# Designing a minibinder against RecX

The target is the regulatory protein RecX from Selenomonadaceae.

Target sequence: MSDAHDTGVKRSRKSADKTALMTAVDYLARQAHSEQKLREKLTRKGFPEEEIEAAITRLIERHYLDDTDLCTQQFMYLYNESRYSVRQICAKLMQRGFDHNLVWSVVPEDTYERETAAAERVLAMKFKPTDNYQKMMANLYQKGFSVDVSHAAVRNFTEDAED

Starting binder: MSRRPLIASYRRAQPNFVEDPDIFRDEETFIRFARRLARTFEALGGDASEFKRRVRERLARLPPSPGREARLDAL

Folding the sequences together gives this model.
Amino acid sequence: MSDAHDTGVKRSRKSADKTALMTAVDYLARQAHSEQKLREKLTRKGFPEEEIEAAITRLIERHYLDDTDLCTQQFMYLYNESRYSVRQICAKLMQRGFDHNLVWSVVPEDTYERETAAAERVLAMKFKPTDNYQKMMANLYQKGFSVDVSHAAVRNFTEDAED
Amino acid sequence: MSRRPLIASYRRAQPNFVEDPDIFRDEETFIRFARRLARTFEALGGDASEFKRRVRERLARLPPSPGREARLDAL
């Protein structure tokens, strides 16, 4: 019945003498991680939950791990460098393990101009200015752009290309 | 124009290989970690020059180790 519980010592990391804390730092040295993703990786390595929580707490206390700063950095990158809608950006950040309330808290209050420009880039990658208006609108809707942004983007895309 | 939010925690991070022996298993890991923090700070619009200088100064007080110079060049 309780086979896994009688072998607790068998989760030994003796060959490397590595703690959860040291393993977490190895992960962080290679790439950024949210708290949730780091916890998932340490769990897969077989560390006890108490040791994992102590490691996470220590890294937060030392300012080596900070979901607010990391989520903000990753949002800024996608917002400035990609054509993803804000809704797509936020979905990607939640998939990276950031809390829903945190993700939405980093979004600027007014995104209209940025969203319109991003939607225009999406259209330019897939459509000609003479293509069907409703197909462009449907594509932008599926990519998470609001109706108002989508109308502005399609209008700009079809009007600016006449030059 | 992009907005640059305040970088609170990464400005307060003070990684020190000697003072954090239970965190950093070896010098290579420490330098890689410091580089990752510096890159995050720079990505948020900060100037990581002072941070990198402190990392180098703290390591210069330690005995020579193989490959330190190459790893520090990547910092």

Every structure here is a computed model, and every binding outcome is a prediction drawn from those models, not a measurement.

## Trial 1: T29K

Would the T29K variant bind less well than the starting design?

Result: Yes, it is predicted to bind far less well. In binder helix 2, T29 grazes the target's V25, D26 and A29. Lysine may be too long for that space, but the variant cannot be placed reliably, so the cause is uncertain.

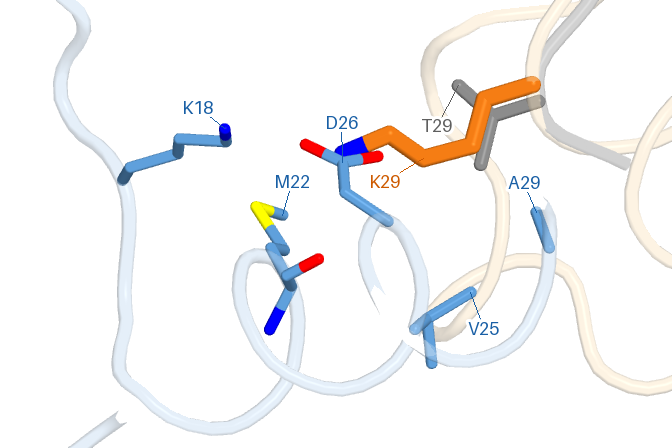
T29K laid onto the earlier pose, with the old side chain gray, the new one orange, and target residues including V25, D26 and A29 blue. Here and below, any dashes link polar atoms that lie close in one sampled model; only those that persist from model to model count as bonds in the text.

## Trial 2: L44V

What does L44V do to the interaction with the target?

Result: Nothing notable; predicted binding holds, and the edit is not kept. L44, in helix 2, rests against the target's T72 and Q73. The shorter valine has no lasting contact and the binder shifts, which suggests that the leucine's packing is dispensable.

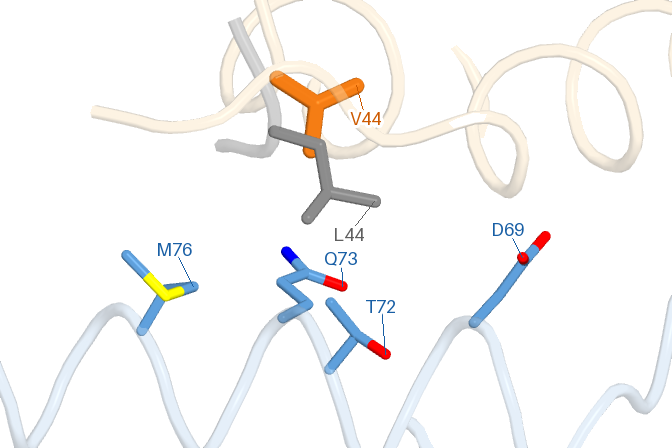
L44V beside target D69, T72, Q73 and M76.

## Trial 3: F17L

Is F17L a good idea or a bad one for binding?

Result: A good one; predicted affinity rises, and the edit is kept. F17, in helix 1, has no stable partner, whereas leucine settles against target Y64. The smaller, more flexible side chain may fit that ring more easily. Binder R32 and R36 also gain contacts with target A29 and A32, although binder F24 leaves the tyrosine.

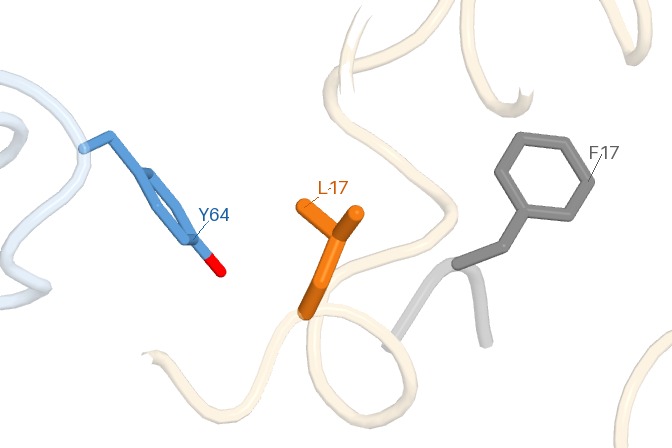
F17L beside target Y64, with the old binder laid onto the new pose.

## Trial 4: P21R

Does P21R enhance binding to the target?

Result: Yes, it enhances predicted binding and joins F17L in the running best. Neither residue at this loop position holds on to the target, though binder R32 gains packing against target R30. Removing proline might relax the loop, but the contacts offer no direct explanation.

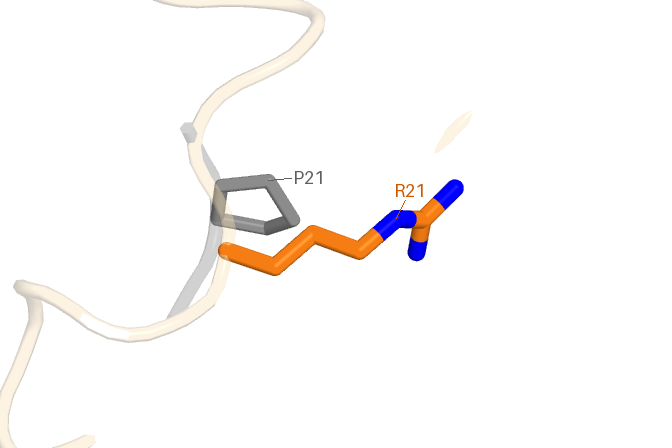
P21R, with no target residue close enough to draw.

## Trial 5: E50D

Does E50D leave binding better or worse than in the running best?

Result: Far worse, by prediction. Neither acid at this helix 3 position engages the target, yet the binder moves and its N16 loses hydrogen bonds to target R62. Aspartate favors helices less than glutamate does, so the effect may travel through the fold.

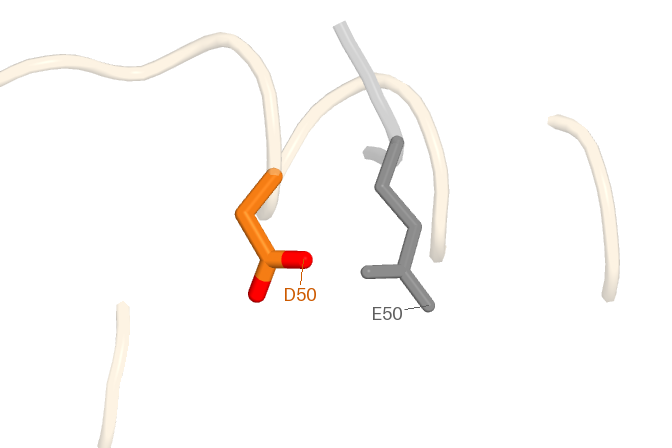
E50D, with no target residue within drawing range.

## Trial 6: R12G

Would the R12G variant bind less well than the running best?

Result: Yes, far less well in the model. R12, in helix 1, lies against target H63, which glycine only brushes. The pose changes, and binder N16 loses contacts with target R62 and Y64. Glycine probably costs both packing surface and helix stability.

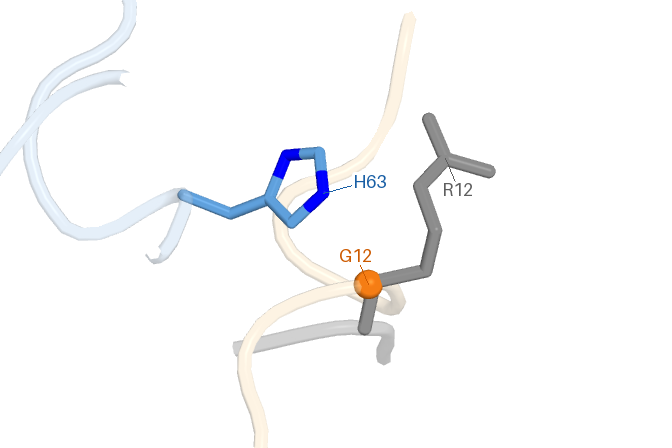
R12G beside target H63.

## Trial 7: R25D

What happens to the interaction with R25D?

Result: It is predicted to loosen greatly. The binder's loop residue R25 forms a salt bridge with target D26 while lying against the similarly charged target K18. Aspartate engages neither, and the binder shifts. Keeping a positive partner for D26 seems to matter more than relieving repulsion from K18.

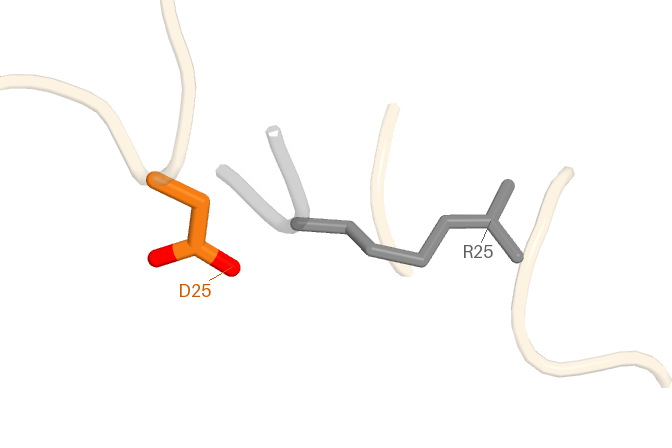
R25D, with the old binder laid onto the new pose and no target residue near enough to draw.

## Trial 8: A13Y

A13Y: good idea or bad idea for binding?

Result: Bad idea; predicted binding drops sharply. A13, in helix 1, nestles against target H63 and Y64, while tyrosine keeps only H63. Binder N16 loses its hydrogen bonds to target R62, and new salt bridges to target R58 do not make up the difference. The site appears to suit a small side chain.

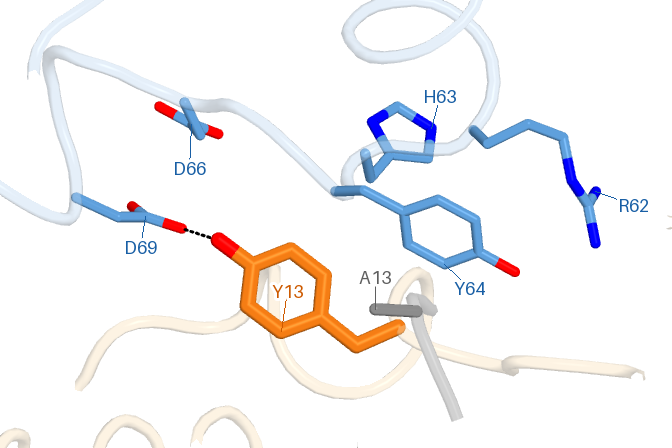
A13Y among target R62, H63, Y64, D66 and D69.

## Trial 9: D20T

Does the D20T variant enhance binding?

Result: No, it greatly reduces predicted binding. From the binder's loop, D20 makes a salt bridge to target R62, and both touches and hydrogen-bonds to target Y64. Threonine lacks the charge for that bridge, a plausible cause, but the variant's placement is too uncertain to show what survives.

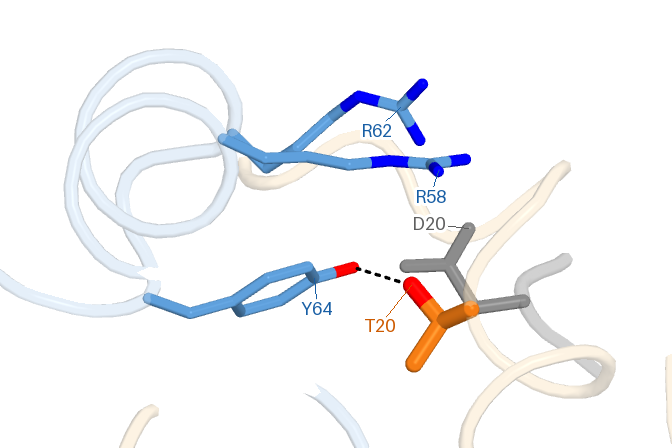
D20T with target R58, R62 and Y64.

## Trial 10: L17F

Is binding better or worse with L17F than in the running best?

Result: Worse, according to the prediction. L17 packs against target Y64 and shares a backbone hydrogen bond with it. Restoring phenylalanine to helix 1 removes these contacts, and binder N16 lets go of target R62. This agrees with trial 3, and leucine stays.

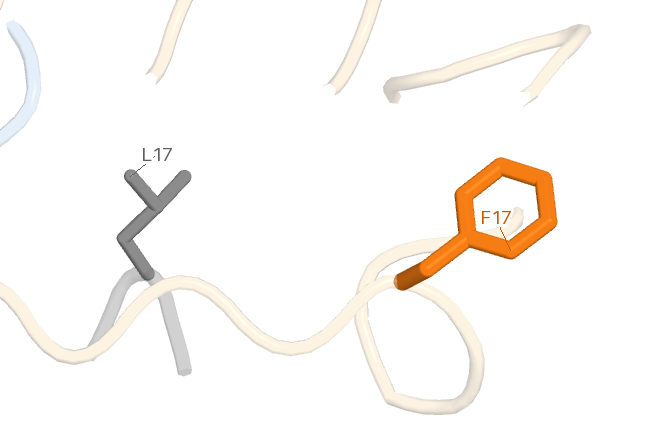
L17F, with the old binder laid onto the new pose and no target residue in drawing range.

## Trial 11: T29K

Would T29K, now alongside F17L and P21R, bind less well than the running best?

Result: Yes, predicted binding is again far weaker. Here T29 in helix 2 sits against target D26, which lysine hardly touches, and binder N16 and R32 lose some packing. No salt bridge forms despite the opposite charges, so compact shape may count for more than charge at this position.

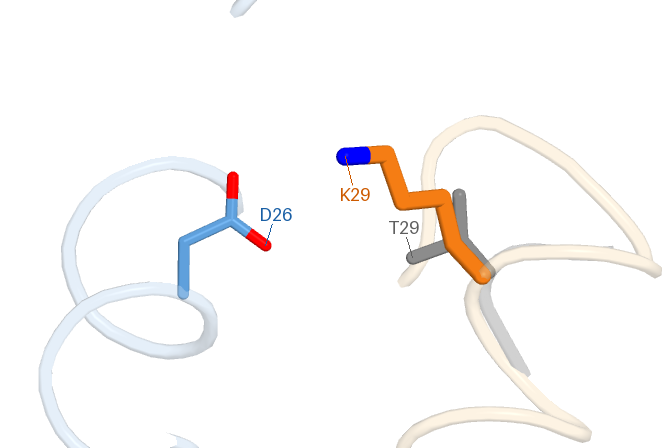
T29K beside target D26, with the old binder laid onto the new pose.

## Trial 12: P5A

What does P5A do to the interaction?

Result: It tightens the predicted interaction and is carried forward with F17L and P21R. Neither proline nor alanine has a steady target contact here, but farther along helix 1, binder Y10 now meets target D69 and Q73. Alanine restores a backbone NH and may help the helix present that ring.

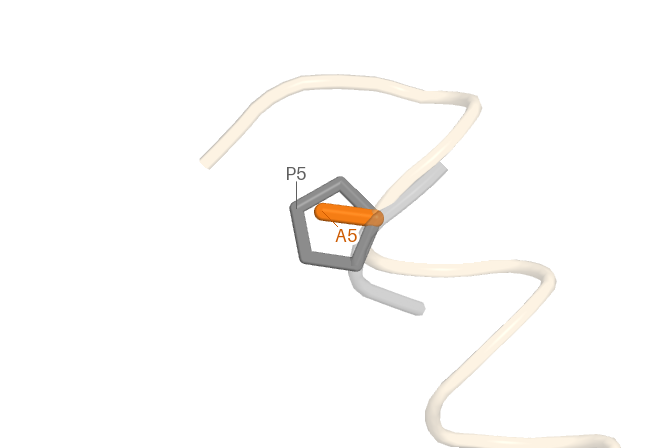
P5A, with no target residue near enough to show.

## Trial 13: R3A

Is R3A a good or a bad idea for binding?

Result: Neither, really; predicted binding holds steady, and R3 stays. This arginine, early in helix 1, leans on target M76, which alanine only skims. Binder R36 also loses its packing against target L28, so neither contact seems decisive.

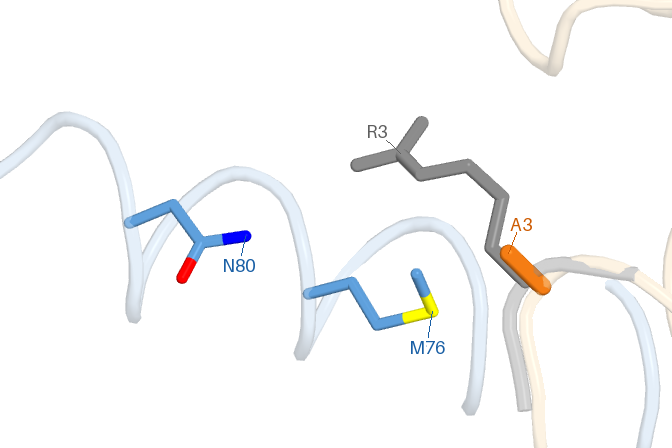
R3A near target M76 and N80.

## Trial 14: E19D

Does E19D enhance binding to the target?

Result: No, predicted binding is essentially unaltered, and E19 remains. At the end of helix 1, glutamate forms a salt bridge with target R62 that the shorter aspartate does not sustain. The bridge may be redundant, since binder D20 pairs with the same arginine.

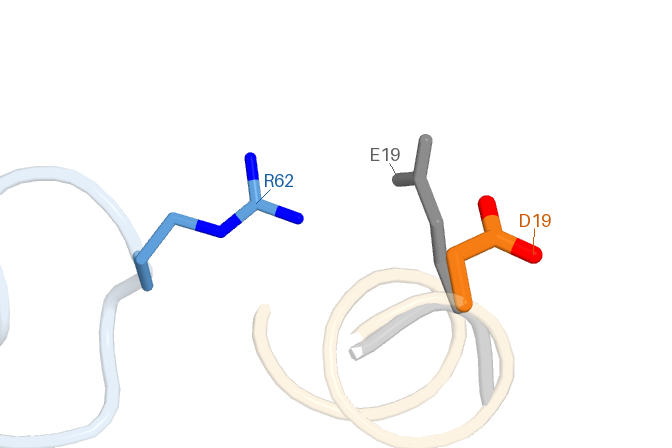
E19D beside target R62.

## Trial 15: R12P

Does the R12P variant bind better or worse than the running best?

Result: Much worse in the model. Binder R12 now both packs against target H63 and bridges to target D66, whereas proline merely grazes target D69. The binder repositions, and its L6 loses target D69, T72 and Q73. Like glycine, proline removes arginine's contacts and probably unsettles helix 1.

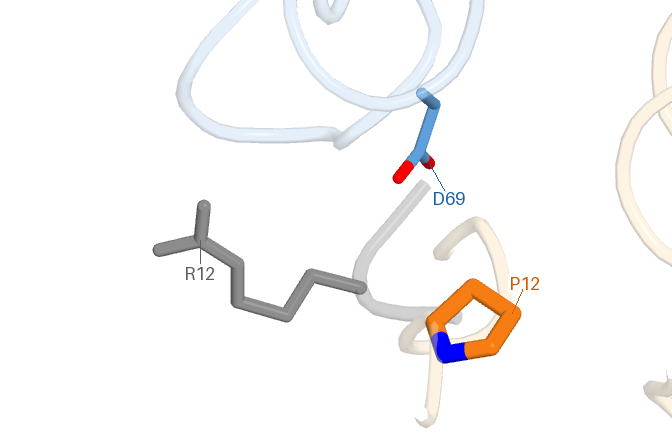
R12P near target D69, with the old binder laid onto the new pose.

## Trial 16: T40A

Would the T40A variant bind less well than the running best?

Result: Yes, it is expected to bind less well. T40, in helix 2, makes only glancing contact with target Q73. Alanine gives that up, and binder R36 stops packing against target L28. Threonine may help seat the helix, though such small changes explain the loss only weakly.

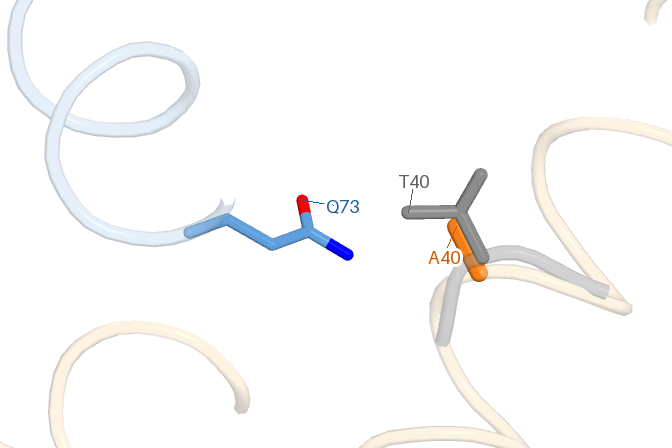
T40A near target Q73.

## Trial 17: N16Q

How does N16Q affect the interaction?

Result: It loosens the predicted interaction. In helix 1, N16 hydrogen-bonds to target R62, including its backbone, and packs against it. Glutamine keeps the neighboring contacts with target Y64 but loses R62. The amide group is the same, so the extra methylene probably carries it out of position.

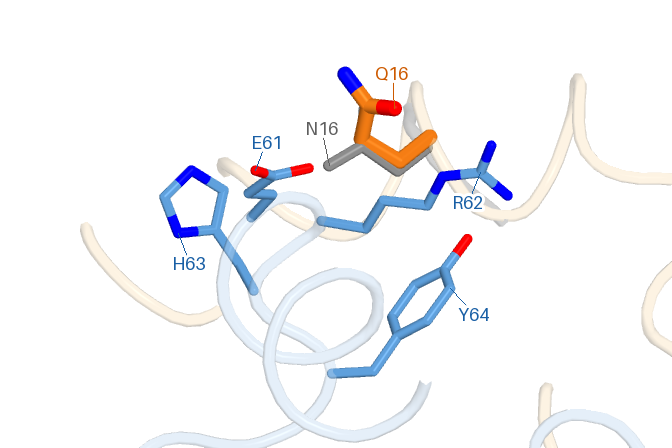
N16Q with target E61, R62, H63 and Y64.

## Trial 18: T40Y

And T40Y: good idea or bad for binding?

Result: Bad; predicted affinity falls steeply. Where threonine just reaches target Q73 from helix 2, tyrosine presses on both Q73 and A32. However, binder Y10 loses its packing against target D69 and Q73, perhaps crowded out by the new ring. Together with T40A, this points to a preference for modest size.

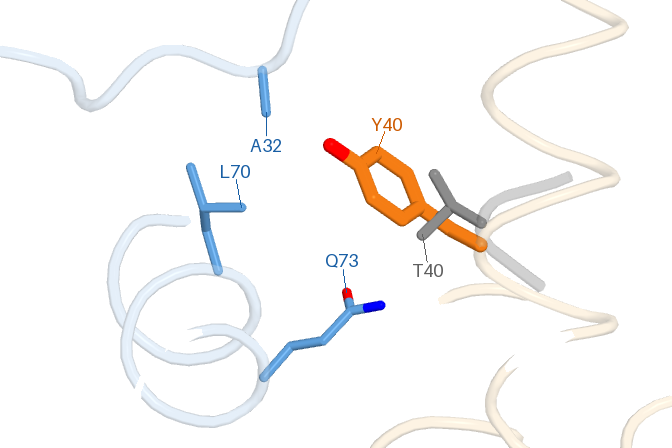
T40Y among target A32, L70 and Q73.

## Trial 19: L44F

Does the L44F variant enhance binding?

Result: No, it reduces predicted binding. In the running best, L44 in helix 2 only brushes target Q73. Phenylalanine makes fuller contact, but binder L6 and Y10 lose their packing on that glutamine. Since valine is tolerated in trial 2, added bulk is the likely problem.

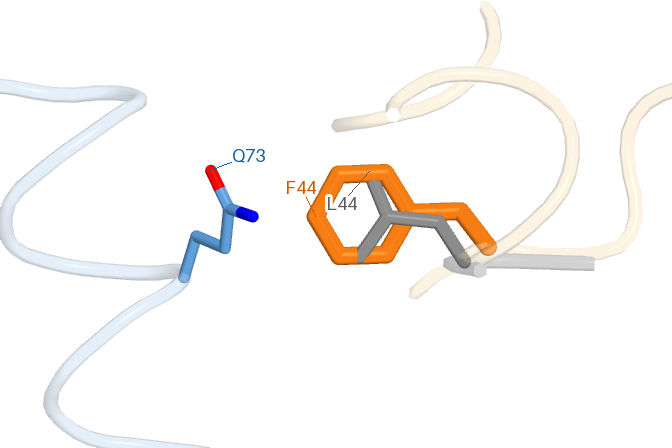
L44F beside target Q73.

## The overall best design

The best design carries P5A, F17L and P21R. It is predicted to bind far better than the starting design, and its interface is modeled with confidence.

Final binder: MSRRALIASYRRAQPNLVEDRDIFRDEETFIRFARRLARTFEALGGDASEFKRRVRERLARLPPSPGREARLDAL

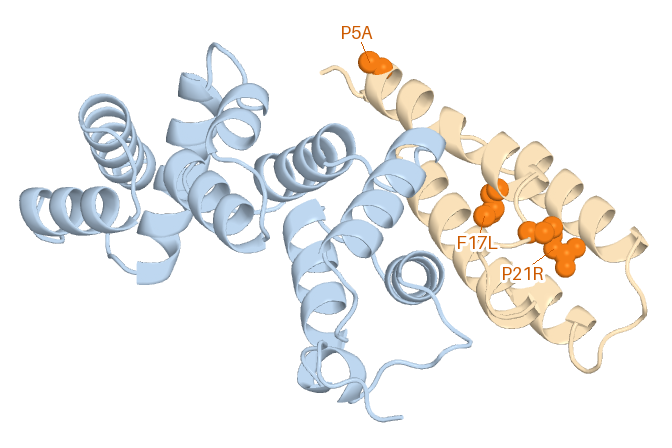
The final complex, with the target pale blue, the binder pale orange and the side chains that differ from the start as orange spheres.

## What does this target want from a binder?

The predictions favor a close fit around the target's R62, H63 and Y64. On the binder, that means arginine at 12, a small alanine at 13, asparagine's short amide at 16, leucine rather than phenylalanine at 17, and an acid at 20. Along the target's helix from L21 to R30, the favored design offers hydrophobic I23, F24 and F33, a compact T29, and a positive R25 facing target D26.

Near target Q73, the predictions favor leaving room for binder L6 and Y10, with threonine at 40 and an aliphatic residue at 44. Away from direct contact, they prefer alanine at 5 and arginine at 21 to proline, and glutamate at 50 to aspartate. The contacts of binder R3 and E19 appear individually dispensable.

The changes to avoid, by these predictions, are glycine or proline at binder position 12, an acid at 25, lysine at 29, and aromatic bulk at 13, 40 or 44, even where the larger side chain gains contacts of its own.